Researcher: How does a nanobody grip a site built largely of charged and polar side chains, scattered over loops and helices? The target is a DUF7673 domain-containing protein from Betaproteobacteria.

Target sequence: MTENPNAGAAALPPAMQAPMVSSHPDPEVRAAFNRMYEERARREAERPKVDAEGREALGRLFKVAQSDTGQARRVAAFLLGCYNGERFPFDLTDFRGLDYGLFDDCLLVLRMDYQPRQEVHRYFDQGGLRFEQLAKDHGLTDVYKLRRELDDLRAGRGPG

Starting nanobody: QVQLQESGGGLVQAGGSLRLSCAASEHSYAISFVGWFRQAPGKEREFVAAIKLSSGSTYYADSVKGRFTISRDNAKRTQYLQMSSLKPEDTAVYYCAASLARRLWYNAEQWDYWGQGTQVTVSS

Predicted structure:
Amino acid sequence: MTENPNAGAAALPPAMQAPMVSSHPDPEVRAAFNRMYEERARREAERPKVDAEGREALGRLFKVAQSDTGQARRVAAFLLGCYNGERFPFDLTDFRGLDYGLFDDCLLVLRMDYQPRQEVHRYFDQGGLRFEQLAKDHGLTDVYKLRRELDDLRAGRGPG
Amino acid sequence: QVQLQESGGGLVQAGGSLRLSCAASEHSYAISFVGWFRQAPGKEREFVAAIKLSSGSTYYADSVKGRFTISRDNAKRTQYLQMSSLKPEDTAVYYCAASLARRLWYNAEQWDYWGQGTQVTVSS
Repeated sequence: MTENPNAGAAALPPAMQAPMVSSHPDPEVRAAFNRMYEERARREAERPKVDAEGREALGRLFKVAQSDTGQARRVAAFLLGCYNGERFPFDLTDFRGLDYGLFDDCLLVLRMDYQPRQEVHRYFDQGGLRFEQLAKDHGLTDVYKLRRELDDLRAGRGPG
Repeated sequence: QVQLQESGGGLVQAGGSLRLSCAASEHSYAISFVGWFRQAPGKEREFVAAIKLSSGSTYYADSVKGRFTISRDNAKRTQYLQMSSLKPEDTAVYYCAASLARRLWYNAEQWDYWGQGTQVTVSS
């Protein structure tokens, strides 16, 4: 598991590997590390199902996001938040505007993306282009683009 | 479509220095990371260094920490890899890359745009 060494949900650091845990002198520390190891093993065993359900839900959500309904924009905002939440912040209260099935699909995607094997856009052919177009189609605000345009105007480099 | 063009590769003596450059054909707000990978003969492509564009934070493979420095000129859309204290094991084809990914930046499979590569050879 080297796909995500920087993620908080990634594998335990080498100093926390099984040999150290099994030999720690404090029994409470040993028990805590053993519980973490067992939880990680359980989550690894669940991963194929979580990934399969998440991938299917991601596909369903993307189709909904491409529609013209009021649900579509909220679903698109959620998907762009998973894709890049720094550029496209997602307002969590927008979940309240989703039908139950769409909300459940969002949860399935979140479970998969908690310990991702790949970024959400990589599940789609030309996914980067497709996600960027989705954002454009719904007029979602790209915070970095807006900030840079503001900075350029302040420095006298704006479009004129 | 962002296109990446490397330059600066070549032959250098052990202990020497070399600077690689990589220019992007156009600006894209979608790019989260820019960086460098390398691939030695018979080995898998491995991570070398990256910059997260939003913060300027830098990341390095353990094998190059303290010897290599990545930098970025955002106005020129160019990243640089300054390599110092070069060793024969640094010999590889070096690829510049750009990624839309936010979290899986060390994983070559998650990088979206790649240069053609430039050879770096460190002789003993």

Modeller: Polar groups give up water on binding, so they need suitable partners. Every structure and binding outcome here is computed from a modelled interface, not measured.

Researcher: The binder's Ser54, in CDR2, hydrogen-bonds to target Glu86 and Tyr144. What's the likely effect of S54D?

Modeller: Likely a loss in binding, so the starting design remains the running best. No reliable pose emerges, but aspartate may repel Glu86.

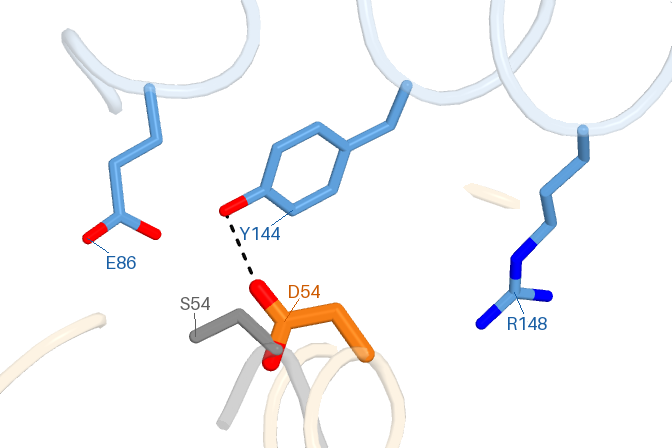
S54D near target Glu86, Tyr144 and Arg148, with the old side chain gray, the new one orange and target residues blue. Here and below, any dashes link polar atoms that lie close in one sampled model; a bond that most other predictions lack is treated as absent in the text.

Researcher: In CDR3, Leu100 rests against target Tyr83 and His121. Is binding gained or reduced with L100T?

Modeller: Reduced, the prediction says. The pose is uncertain, though a smaller, polar threonine probably covers those rings less well.

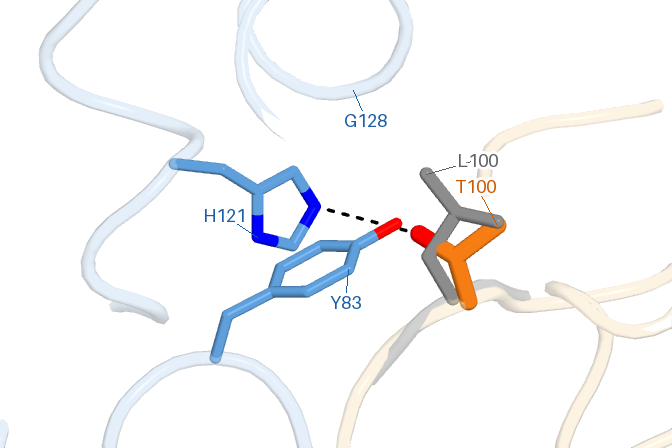
L100T beside target Tyr83, His121 and Gly128.

Researcher: CDR1's His27 hydrogen-bonds to target Arg148, while CDR3's Asn107 has no lasting partner. Is complex formation favoured or disfavoured by H27S with N107H?

Modeller: Disfavoured in the model, with no dependable pose. Losing the histidine's bond could matter, but either mutation may be responsible.

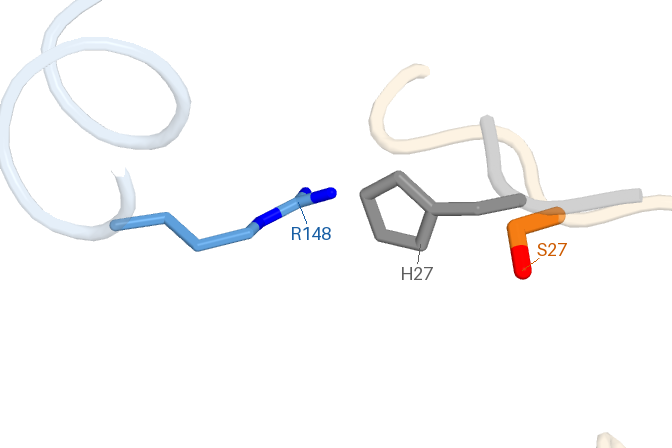
H27S beside target Arg148.

Researcher: Ser32 in CDR1 hydrogen-bonds to target Asn84. Would S32P be expected to raise or lower binding?

Modeller: Raise it, most likely, making this the running best. Proline only grazes Asn84, but the binder repositions. Its Tyr29 moves from target Lys145 and Arg148 to Glu132, its Ala30 from Glu132 to Tyr144, and its Trp105 reaches target Arg117. Proline's rigidity may shape CDR1 for that arrangement.

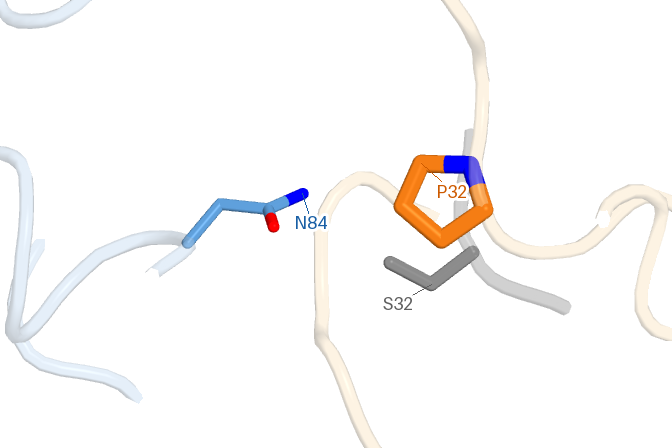
S32P beside target Asn84.

Researcher: Trp105 in CDR3 now lies along target Pro116 to Glu119, hydrogen-bonding to that glutamate. What's the likely effect of W105G?

Modeller: Likely a large loss in binding. The binder cannot be placed with confidence; presumably glycine leaves that loop uncovered and forfeits the bond.

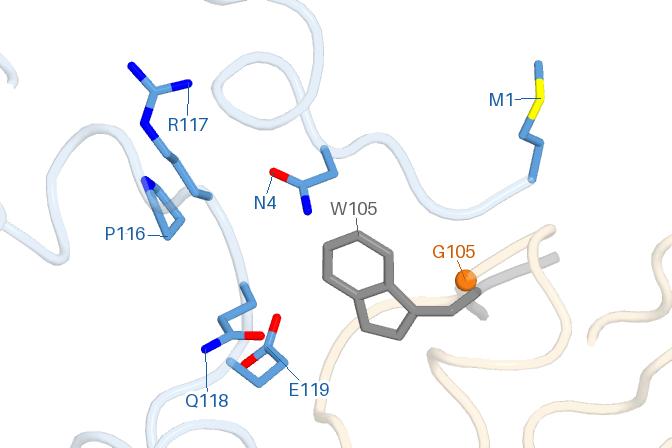
W105G beside target Pro116, Arg117, Gln118 and Glu119.

Researcher: With that tryptophan back on the loop, and binder Tyr29 against target Glu132, is binding gained or reduced with Y29W plus W105Y?

Modeller: Gained, by prediction, and both carry forward. Trp29 meets target Arg87 as well as Glu132. Tyr105 keeps target Gln118 and the Glu119 bond, though binder Ser54 stops leaning on Tyr144. A broader ring at 29 may help, but this round cannot apportion credit.

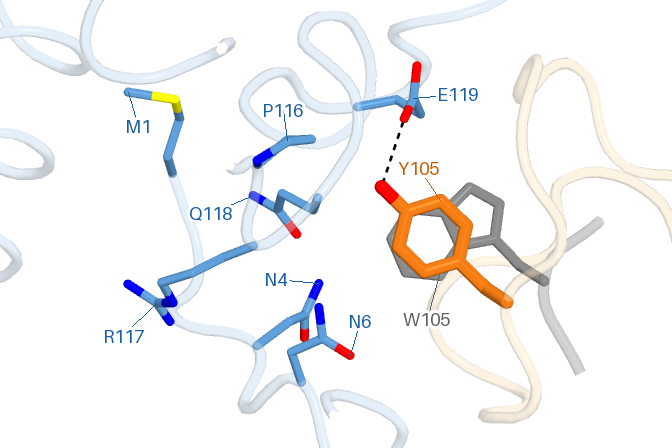
W105Y with target Asn4 and Pro116 through Glu119.

Researcher: CDR1's Ala30 touches target Tyr144. Is complex formation favoured or disfavoured by A30M?

Modeller: Neither; predicted formation is about the same, so alanine stays. The pose shifts and methionine finds the same tyrosine, its extra length apparently adding little.

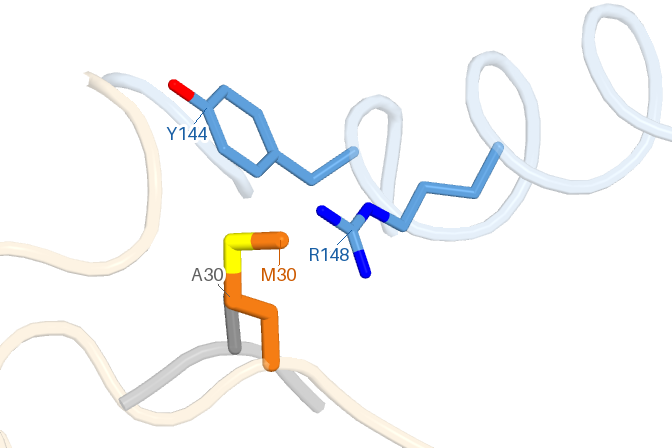
A30M near target Tyr144 and Arg148.

Researcher: Binder Trp29 contacts target Arg87 and Glu132, and CDR3's Gln110 touches and hydrogen-bonds to target Gln118. Would W29H with Q110F raise or lower binding?

Modeller: Lower it sharply, the model predicts. In a shifted pose, His29 keeps only Glu132, while Phe110 lies against target Arg117 and Gln118 without the bond. Binder Gln1 also leaves target Leu129. Contacts gained elsewhere apparently don't compensate, and either mutation could be at fault.

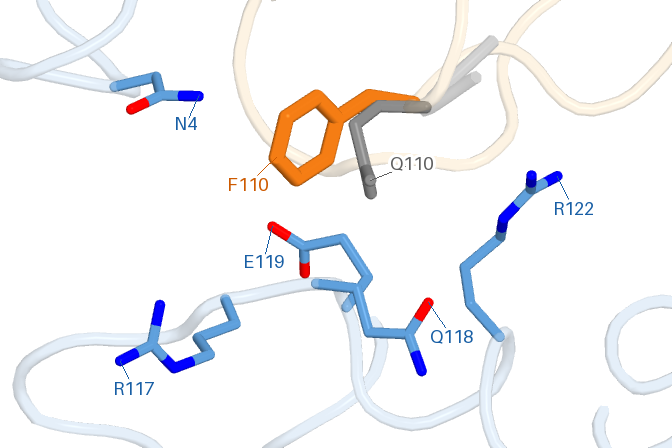
Q110F near target Arg117, Gln118, Glu119 and Arg122.

Researcher: What's the likely effect of Q110H alone, replacing that same partner of target Gln118?

Modeller: Likely no real change, so glutamine stays. Histidine touches Gln118 without the hydrogen bond, suggesting that bond is dispensable.

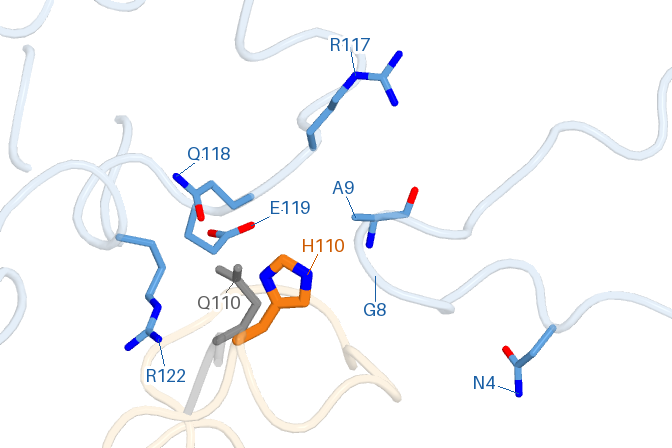
Q110H near target Arg117, Gln118, Glu119 and Arg122.

Researcher: And is binding gained or reduced with Q110Y at that Gln118 contact?

Modeller: Greatly reduced, in the prediction. Tyrosine still touches Gln118, but the binder moves and its Trp29 loses target Arg87. Taken with phenylalanine and histidine, this suggests that larger rings here disturb the wider fit.

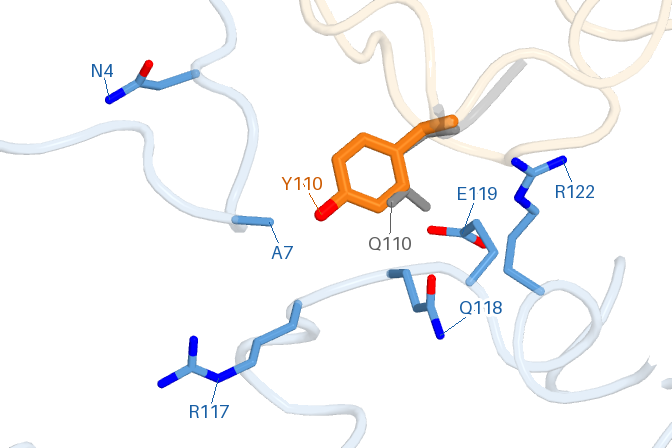
Q110Y near target Arg117, Gln118, Glu119 and Arg122.

Researcher: CDR3's Arg102 lies against target Asn84 and forms a salt bridge with Glu86. Is complex formation favoured or disfavoured by R102F?

Modeller: Strongly disfavoured, as modelled. No trustworthy pose results, but phenylalanine cannot pair with the glutamate's charge, a plausible cause.

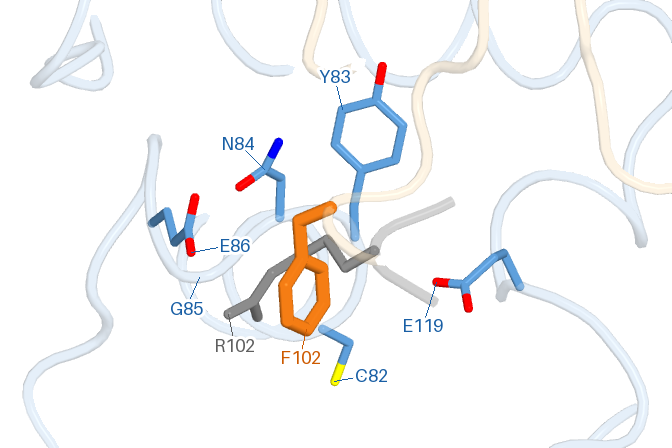
R102F near target Tyr83, Asn84 and Glu86.

Researcher: Its neighbour Arg103 only brushes target Pro116 and Glu119. Relative to the running best, would R103Y be expected to raise or lower binding?

Modeller: Raise it, most likely, and it is kept. Tyr103 settles against Glu3 and Asn4 near the target's N-terminus. As the pose adjusts, binder Lys52 regains a salt bridge to target Glu86, and binder Ser54 its bond and packing with Tyr144. The gain may come from both the ring and the reseated CDR2.

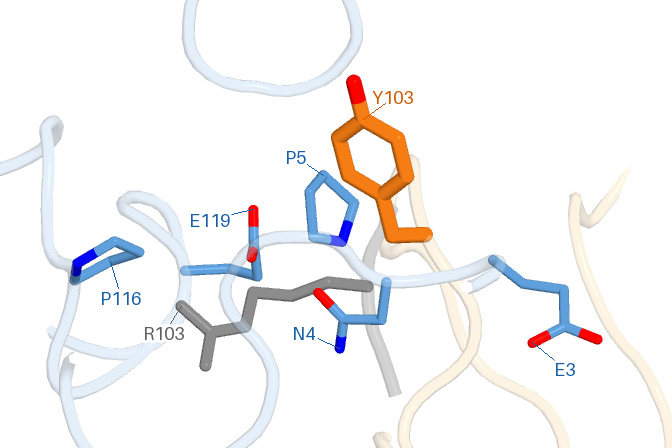
R103Y with target Glu3, Asn4, Pro5, Pro116 and Glu119.

Researcher: Ser28 in CDR1 has no persistent target contact. What's the likely effect of S28P?

Modeller: Likely a loss in binding. Proline finds no partner either, but binder Trp29 trades target Glu132 for Arg148, and binder Ala30 leaves Tyr144. Constraining the backbone here may misplace those neighbours.

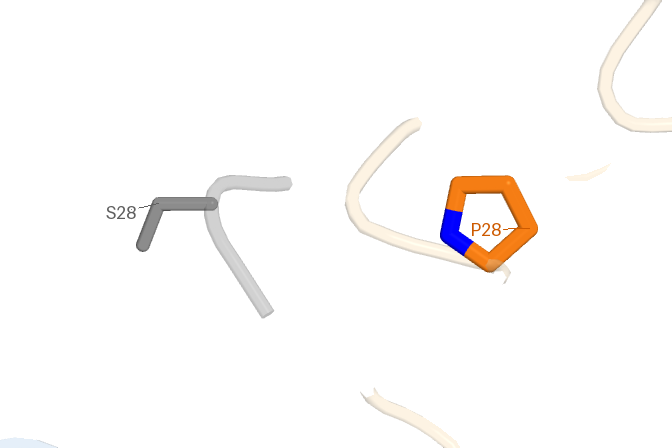
S28P, with the old binder laid onto the new pose and no target residue close enough to draw.

Researcher: Binder Ser54 bonds to target Tyr144, and binder Leu100 sits against Tyr83, His121 and Gly128. Is binding gained or reduced with S54Y plus L100I?

Modeller: Predicted binding is much reduced. Both keep their packing partners, but the hydrogen bond at 54 goes. So do contacts from binder Ala30 to Tyr144 and binder Trp111 to Arg122, and binder Asp112's packing against His121. Added bulk or altered branching could be responsible.

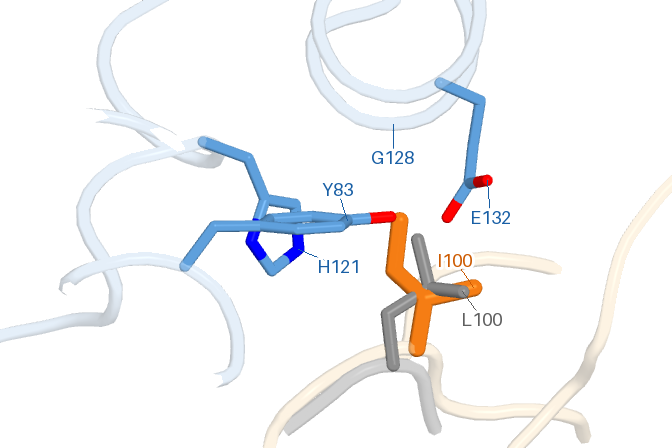
L100I among target Tyr83, His121, Gly128 and Glu132.

Researcher: In CDR3, Ala101 touches target Glu119, and Tyr103 touches target Glu3 and Asn4. Is complex formation favoured or disfavoured by A101G with Y103A?

Modeller: Heavily disfavoured in the model. Both trimmed residues merely skim Glu119, and position 103 loses the N-terminus. The pose shifts, costing contacts with target Glu132 and Tyr144. Lost surface and a looser loop may both contribute.

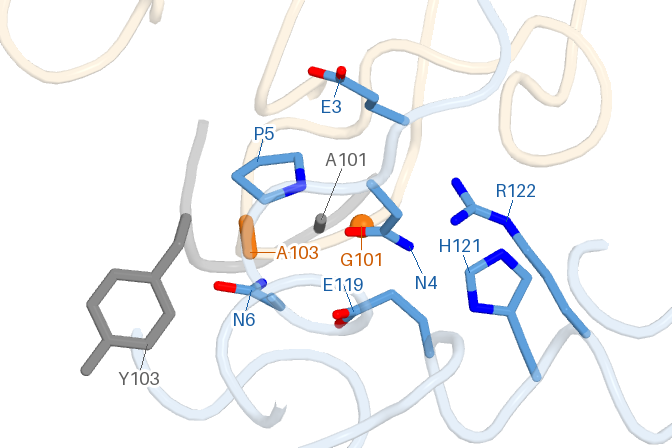
Y103A and A101G near target Glu3, Asn4, Glu119 and His121.

Researcher: Which design comes out best overall?

Modeller: The one carrying Y29W, S32P, R103Y and W105Y, predicted to bind far better than the start: QVQLQESGGGLVQAGGSLRLSCAASEHSWAIPFVGWFRQAPGKEREFVAAIKLSSGSTYYADSVKGRFTISRDNAKRTQYLQMSSLKPEDTAVYYCAASLARYLYYNAEQWDYWGQGTQVTVSS

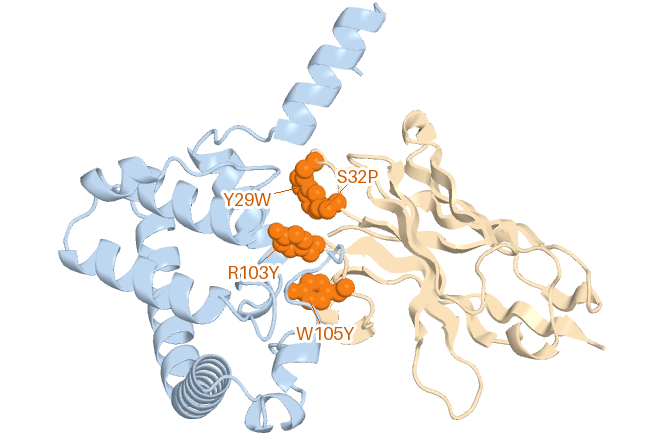
The whole final complex, target pale blue and binder pale orange, with side chains that differ from the start as orange spheres.

Researcher: What does this target want from a binder?

Modeller: The predictions favour a CDR3 with leucine at 100 against target Tyr83 and His121, arginine at 102 for Glu86, and aromatics at 103 and 105 facing the target's N-terminus and Glu119. Binder Lys52 and Asp112 add salt bridges to target Glu86 and Arg122, though neither is varied. In CDR1, proline suits 32, and tryptophan at 29 covers target Glu132, its own contribution unresolved. Serine suits 54, beside target Tyr144.

They discourage aspartate at 54, threonine at 100, proline at 28, large rings at 110, phenylalanine at 102, and stripping CDR3 of its contacting side chains.